# A nanobody interface with a putative quinol monooxygenase

Target, a putative quinol monooxygenase from *Rhodococcus*: MTVTTLARYEVDAESLQGVLDALLVAARLTRAEAGNLYFHAYVTDNDSIVLLEGWESQASLDEHRRTDHFQDVILGEIAPRLVSRAVETLHPAFEGEFS

Starting nanobody: QVQLVESGGGLVQPGGSLRLSCAASGFTIDDLSMYWVRQAPGKGPEWLSHMSAGGKTIKYTDSVKGRFTISRDNAKNTLYLQMNSLKPDDTAVYYCVALQVDINWKFYWGQGTQVTVSS

Structure prediction before any mutation:
Amino acid sequence: MTVTTLARYEVDAESLQGVLDALLVAARLTRAEAGNLYFHAYVTDNDSIVLLEGWESQASLDEHRRTDHFQDVILGEIAPRLVSRAVETLHPAFEGEFS
Amino acid sequence: QVQLVESGGGLVQPGGSLRLSCAASGFTIDDLSMYWVRQAPGKGPEWLSHMSAGGKTIKYTDSVKGRFTISRDNAKNTLYLQMNSLKPDDTAVYYCVALQVDINWKFYWGQGTQVTVSS
């Protein structure tokens, strides 16, 4: 069963570019993971960061959280710079219709 | 239930050394990302070092690289920061921090230990 997540990062203005620079490194490595279906990053008009991620399974997402780039870049560089992080698990609104 | 208690702070002369300890309870330190953070008077927090879950990766901020060493003793469930070649600019409250990675990430902070580097 695929897993879709939506994450929102809130950052201070001074930290935004540094977080984006680190996120680019993490995104490239994440997209190379076998279980990653997609990894999309957006910046809102209020300078929040939004991530939409697709994973083949919960096991693929769990393995992602054990990778060196998750531990080193996401947890080591990005997490300390965030004001807050929120994440939701998303489910298709219309099974098979618009995916 | 997660608790972190720092100790080992104190007054030390420039060029001196000090070893901070962080006793953890309510979790196994090998299971979480662990950090040392300091905050000098009137300044924002400075994240000094990170040790990943399992201890696989270790990082330092440039201001302490080569002078400070993060380590742990899993049998004692304790994190350490060895601080060498201390400078007056290292004066701060030092915090041990753990990150529980669940749906919204939760940081657990110790109470801090004061380090003062002065002649």
């Amino acid at each position: 069963m695929t897993v879709t997540t939506l994450a929102r990062y809130e950052v201070d203005a001074e930290s935004l570019q540094g977080v984006l620079d680190a996120l680019l490194v993490a995104a490239r490595l994440t997209r190379a993971e076998a279980g990653n279906l997609y990894f999309h990053a957006y910046v809102t008009d209020n300078d929040s960061i939004v991530l939409l991620e697709g994973w083949e399974s919960q096991a693929s997402l769990d393995e992602h959280r054990r990778t060196d780039h998750f531990q080193d870049v996401i947890l080591g560089e990005i997490a300390p710079r965030l004001v807050s992080r929120a994440v939701e698990t998303l489910h298709p609104a219309f099974e098979g219709e618009f995916s | 239930q997660v608790q972190l208690v720092e100790s080992g702070g104190g007054l030390v002369q420039p060029g001196g050394s000090l070893r901070l300890s962080c006793a953890a309870s309510g979790f196994t330190i090998d299971d979480l990302s662990m950090y040392w953070v300091r905050q000098a008077p009137g300044k924002g927090p400075e994240w000094l070092s990170h040790m990943s879950a399992g201890g696989k990766t270790i990082k330092y901020t440039d201001s302490v690289k080569g002078r400070f060493t993060i380590s742990r003793d899993n049998a004692k469930n304790t994190l350490y920061l060895q601080m060498n070649s201390l400078k007056p600019d290292d004066t701060a409250v030092y915090y041990c921090v753990a990150l529980q990675v669940d749906i919204n990430w939760k940081f657990y902070w110790g109470q801090g230990t004061q380090v003062t580097v002065s002649s």

The site centred on the target's helical stretch from Asp68 to Pro80. The binder's second complementarity-determining region (CDR2) faced its polar residues, CDR1 and the framework met target Pro80, and CDR3 ran across target Phe70, Ile74 and Leu75 to the strand bearing Arg85 and Val87. Numbering is sequential along each chain and follows no antibody scheme.

All structures and effects reported here were computed predictions, plausible but untested. In each round, substitutions were made in the working design, the best so far, and kept only if predicted binding improved.

## CDR2 and CDR3 along the helical face

Round 1 changed valine 101 to threonine, where valine had rested against target Phe70 and Leu75. The variant was predicted to bind more tightly and became the working design. Thr101 made no consistent contact, and binder Leu99 left target Leu75, so the contacts did not explain the gain.

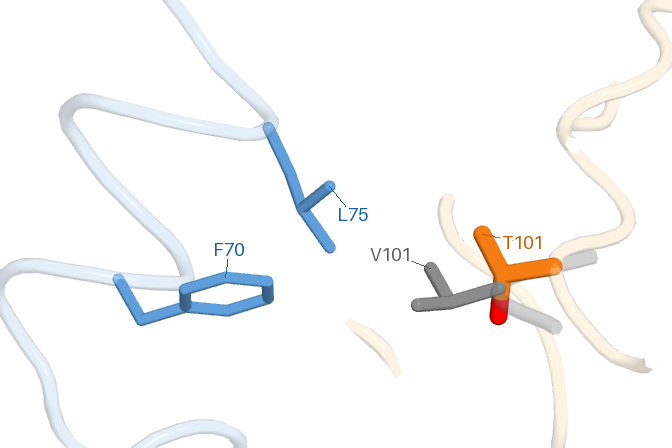
Valine 101 to threonine beside target Phe70 and Leu75, with the old side chain gray, the new one orange and target residues blue. In every panel, a dashed line is a polar contact in that particular model; the text counts only contacts that most of the models share.

Round 2 combined serine 52 to tyrosine with threonine 57 to glutamine, replacing CDR2 residues that met target Gln71 and Asp68, respectively. According to the prediction, this variant bound far worse. No reliable binding arrangement emerged, and neither substitution could be singled out.

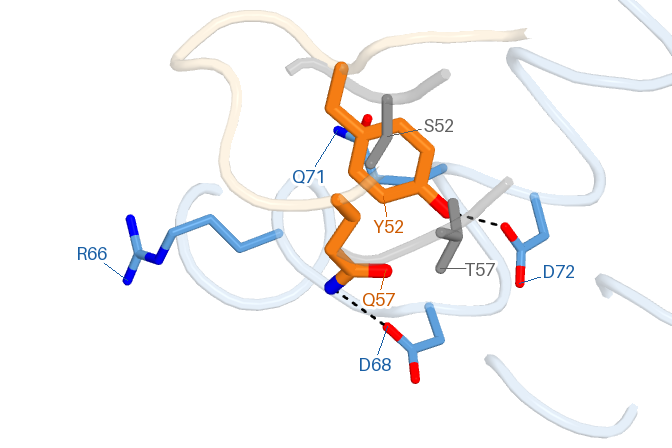
Serine 52 to tyrosine and threonine 57 to glutamine, with target Arg66, Asp68, Gln71 and Asp72.

Round 3 changed isoleucine 103 to leucine, at a CDR3 position then lacking a stable partner. Computed binding was on par with the working design, so isoleucine stayed. Leucine only grazed target Arg85 and Val87, perhaps too lightly to matter.

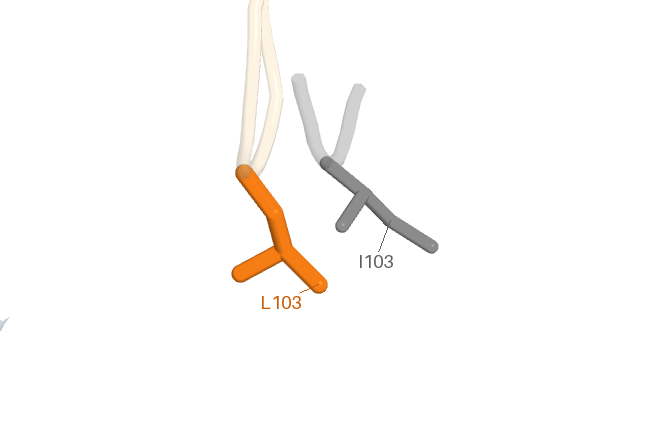
Isoleucine 103 to leucine, with no target residue near enough to draw.

Round 4 paired histidine 50 to glutamine with phenylalanine 107 to isoleucine. Histidine had lain against target Leu75 and Gly76, and phenylalanine against target Ala79. The model indicated that the pair would severely compromise binding. The binder could not be placed with confidence, leaving the cause open.

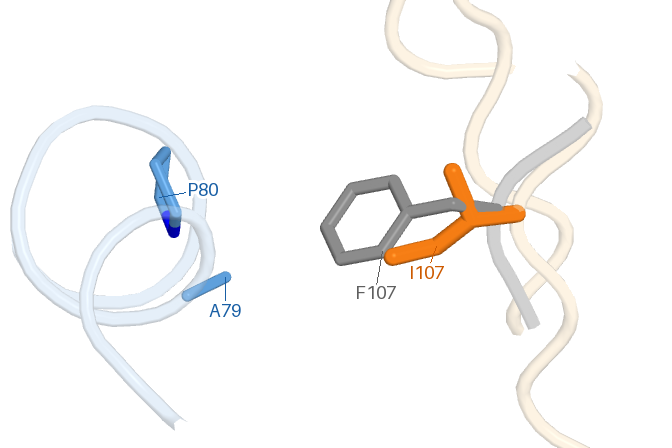
Phenylalanine 107 to isoleucine, overlaid on the earlier design's pose, with target Ala79 and Pro80.

Round 5, serine 52 to glycine, removed a side chain that touched target Gln71. This was likely neutral for binding and was not kept. Glycine scarcely reached that residue, and binder Lys56 and Lys59 lost salt bridges to target Asp68 and Asp72, respectively. New contacts from binder Thr57 to target Gln71 and Asp72 may have compensated.

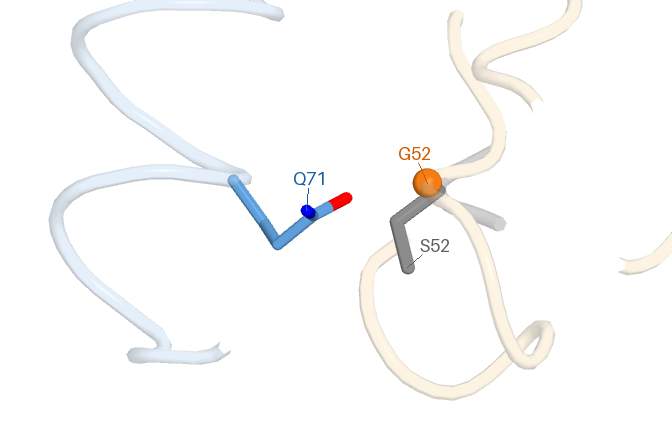
Serine 52 to glycine beside target Gln71.

Round 6 changed phenylalanine 107 to methionine, at the CDR3 contact with target Ala79. Introducing it was predicted to lower binding. Methionine kept the same contact, so the cause was unclear, although its flexible chain may have been costlier to immobilize.

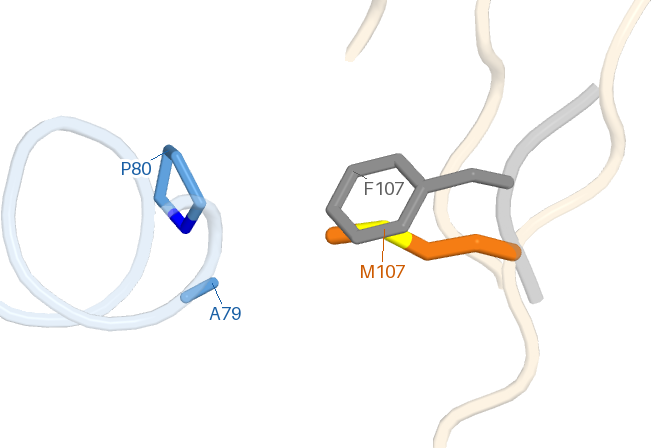
Phenylalanine 107 to methionine beside target Ala79 and Pro80.

Round 7 changed serine 52 to leucine, again next to target Gln71. The modelled complex was far less tightly bound. It had no dependable geometry, and since glycine had been tolerated, crowding was a plausible cause.

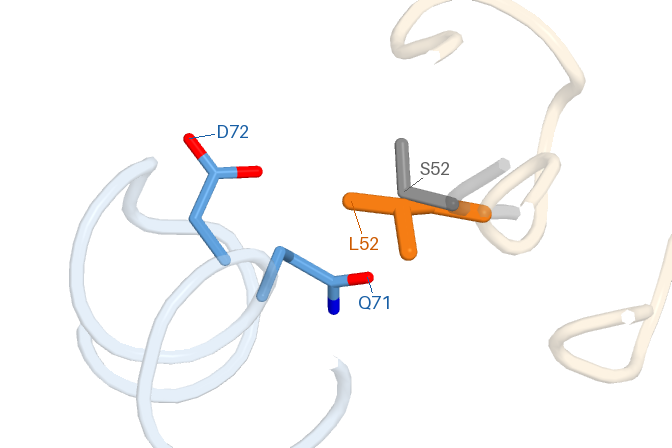
Serine 52 to leucine beside target Gln71 and Asp72.

## Around target Asp68 and Ala79

Round 8 changed threonine 57 to phenylalanine, where threonine had leaned on target Asp68. The prediction had this variant binding far better, and it became the working design. The ring spanned target Asp68, Gln71 and Asp72, while binder Lys59 gained contact with target Gly76 and binder Ser52 loosened from target Gln71. Even polar side chains expose carbon atoms, and a broad ring probably covered these better than threonine could.

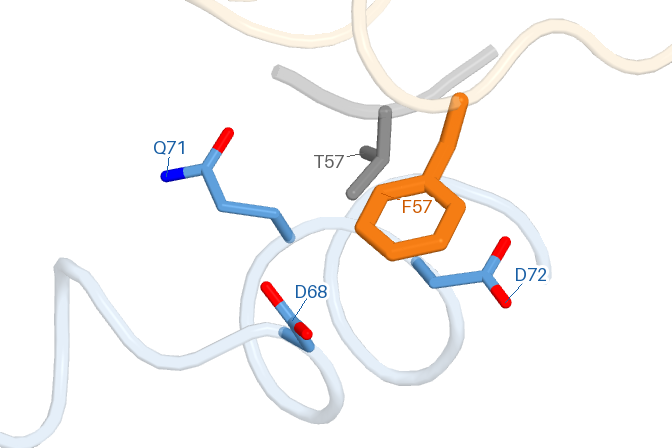
Threonine 57 to phenylalanine beside target Asp68, Gln71 and Asp72.

Round 9, phenylalanine 57 to leucine, replaced that ring over the target helix. Predicted binding was weaker than that of the working design. Leucine reached target Asp68 and Asp72 but not Gln71, which also lost its hydrogen bond to the backbone of binder Ala53. Hydrophobicity alone was apparently insufficient.

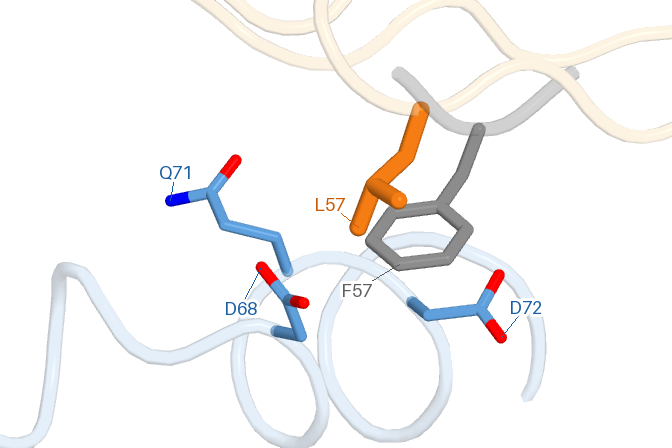
Phenylalanine 57 to leucine beside target Asp68, Gln71 and Asp72.

Round 10 made phenylalanine 107 to isoleucine alone, when the ring only brushed target Ala79. Binding would probably have been about the same, and phenylalanine stayed. Isoleucine made a similarly faint contact, with target Arg85. This tolerance implicated the loss of binder His50 in round 4, although the working design had since changed.

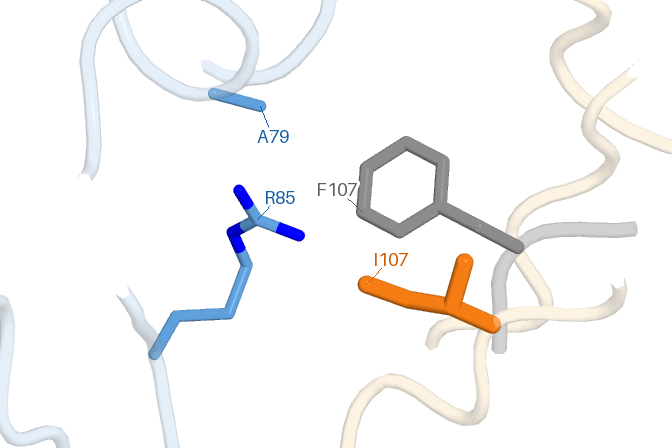
Phenylalanine 107 to isoleucine beside target Ala79 and Arg85.

Round 11, phenylalanine 57 to proline, took the aromatic ring off target Asp68, Gln71 and Asp72. It was likely very detrimental to binding. Proline missed target Asp72, and binder Lys56 and Lys59 each lost some packing. Reduced coverage and a constrained backbone may both have contributed.

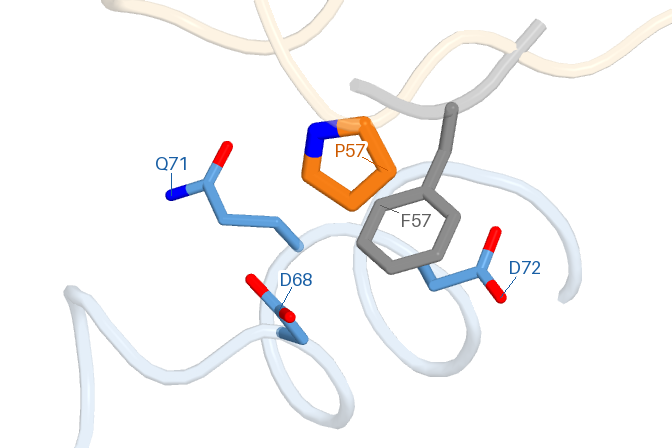
Phenylalanine 57 to proline beside target Asp68, Gln71 and Asp72.

## From the helical face to the target strand

Round 12 combined tyrosine 35 to leucine with isoleucine 103 to leucine. The CDR1 tyrosine had hydrogen-bonded to the backbone of target Leu75 and rested on target Pro80, while isoleucine skimmed target Arg65. Introducing both was predicted to lower binding sharply. No trustworthy complex resulted. Because leucine 103 had been tolerated earlier, losing the tyrosine was the likelier cause.

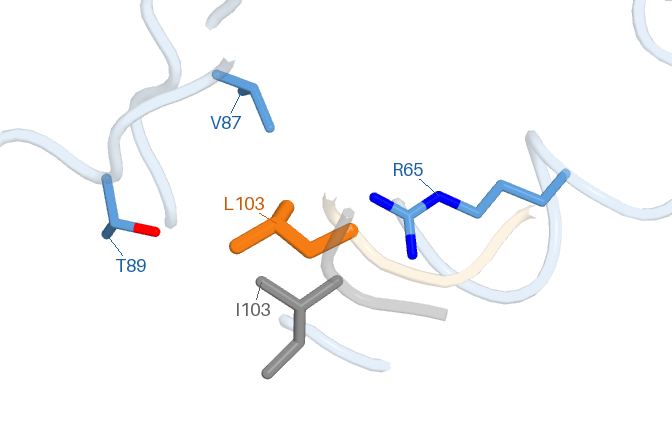
Isoleucine 103 to leucine beside target Arg65, Val87 and Thr89.

Round 13 changed asparagine 104 to isoleucine, at a light CDR3 contact with target Arg85 and Val87. The variant was computed to bind much less tightly. Isoleucine found no lasting partner, suggesting that this position beside the strand suited a polar side chain.

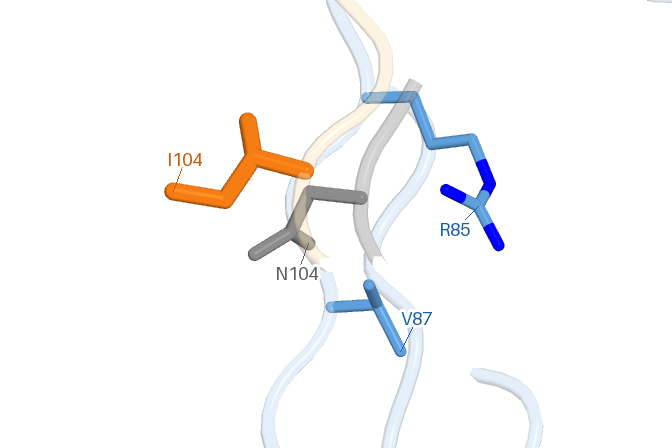
Asparagine 104 to isoleucine beside target Arg85 and Val87.

Round 14 changed serine 33 to aspartate in CDR1, where serine just reached target Gln71 and Leu75. According to the model, the variant bound far worse. Aspartate pressed against target Leu75, and binder Ala53 lost its hydrogen bond to target Gln71. Placing a charge against nonpolar surface was probably costly.

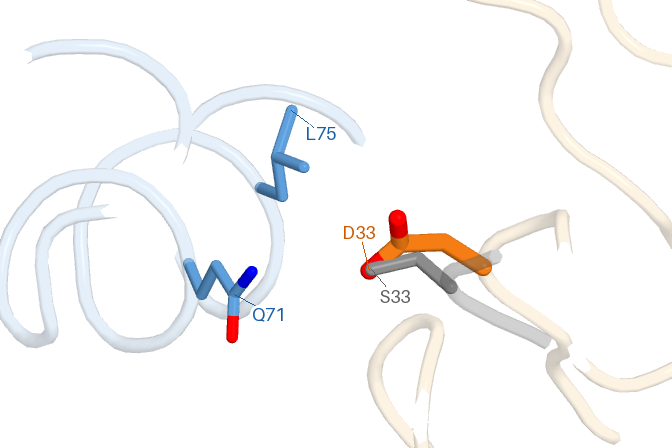
Serine 33 to aspartate beside target Gln71 and Leu75.

Round 15, serine 52 to arginine, replaced a now marginal contact with target Gln71. Expected binding was far weaker. Arginine formed salt bridges with target Asp68 and Asp72, but binder Lys56 and Phe57 both lost hold of target Asp68. The long side chain seemed to displace its neighbours, consistent with limited room here.

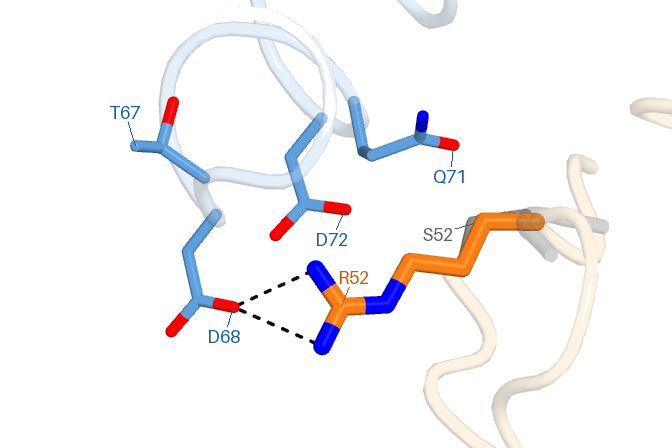
Serine 52 to arginine beside target Thr67, Asp68, Gln71 and Asp72.

Round 16 joined isoleucine 103 to leucine with asparagine 104 to aspartate. Isoleucine had grazed target Arg65, and asparagine target Arg85 and Val87. The model indicated that binding would improve, and both were carried forward. Leu103 lay against target Val87 and hydrogen-bonded through its backbone to target Arg85, while Asp104 remained in light contact. A closer fit to the strand may have helped, but neither substitution was isolated in this background.

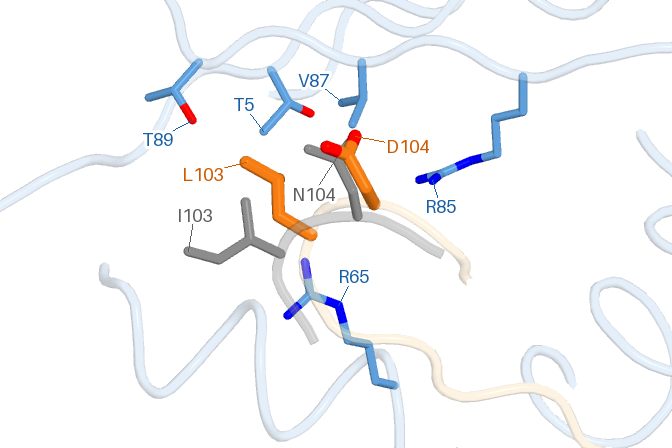
Isoleucine 103 to leucine and asparagine 104 to aspartate, with target Arg65, Arg85 and Val87.

Round 17 paired serine 33 to isoleucine with phenylalanine 107 to glycine. Serine had lightly met target Gln71 and Leu75, and phenylalanine target Ala79. The pair was likely highly detrimental to binding. The binder's placement was uncertain, and either added bulk in CDR1 or a more flexible CDR3 could have been responsible.

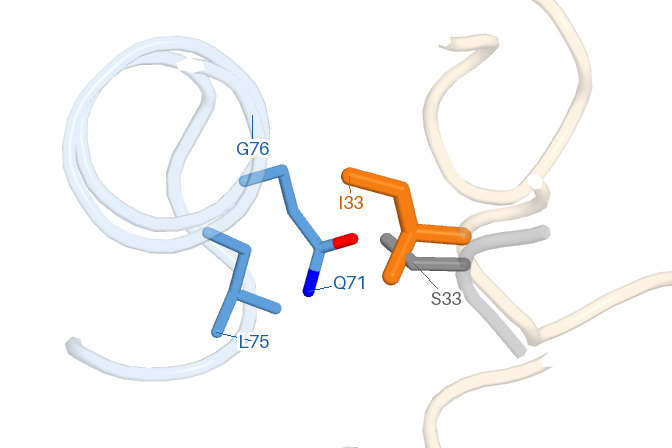
Serine 33 to isoleucine beside target Gln71, Leu75 and Gly76.

Round 18 combined aspartate 104 to glutamine with phenylalanine 107 to tryptophan, replacing faint contacts with the target strand and target Ala79, respectively. Introducing them was predicted to raise binding, and both entered the working design. Gln104 hydrogen-bonded to the backbone of target Val87, and Trp107 settled against target Ala79. Longer reach at either position may have contributed.

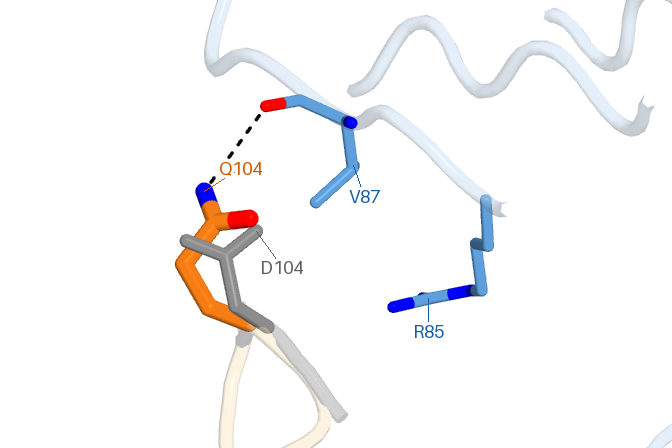
Aspartate 104 to glutamine beside target Arg85 and Val87.

Round 19 paired alanine 53 to leucine with tryptophan 107 to leucine. The alanine backbone had hydrogen-bonded to target Gln71, and tryptophan had covered target Ala79. The predicted complex was far less tightly bound. Leu53 kept the bond and added packing, but Leu107 held no steady contact, binder Trp105 left target Ala79, and binder Leu103 lost its bond to target Arg85. This suggested a loosened CDR3, though either substitution could have caused it.

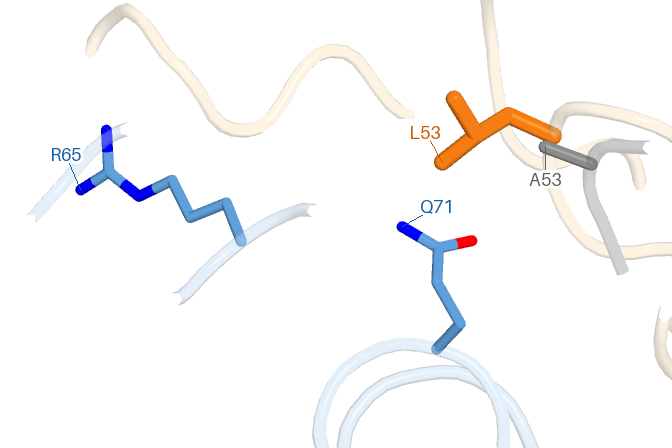
Alanine 53 to leucine beside target Arg65 and Gln71.

## The interface as a whole

The best design came from round 18 and was predicted, with a confidently modelled interface, to bind far better than the start. It differed by carrying Phe57, Thr101, Leu103, Gln104 and Trp107.

Final nanobody: QVQLVESGGGLVQPGGSLRLSCAASGFTIDDLSMYWVRQAPGKGPEWLSHMSAGGKFIKYTDSVKGRFTISRDNAKNTLYLQMNSLKPDDTAVYYCVALQTDLQWKWYWGQGTQVTVSS

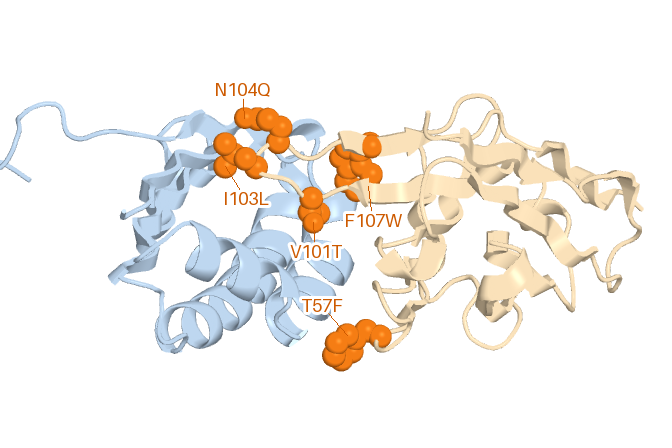
The final complex, with the target pale blue, the binder pale orange and side chains that differ from the start as orange spheres.

On the helical face, the predictions favored an aromatic ring at binder position 57, covering target Asp68, Gln71 and Asp72, between lysines at 56 and 59 that paired with the target's acidic residues. Binder Tyr35, Trp47 and His50 held the target stretch from Leu75 to Pro80, and the backbone of binder Ala53 bonded to target Gln71.

In CDR3, Trp105 covered the target's hydrophobic patch, joined in the final model by Thr101, whose backbone also bonded to target Arg65. The favored combination placed leucine at 103 and a polar residue at 104 along the target strand, with tryptophan at 107 on target Ala79, although these gains came only in pairs.

The predictions argued against bulk at binder position 52, even with a complementary charge, and against aspartate at 33, leucine or proline in place of Phe57, isoleucine at 104 and methionine at 107. Less directly, they favored leaving binder Tyr35 and His50 intact.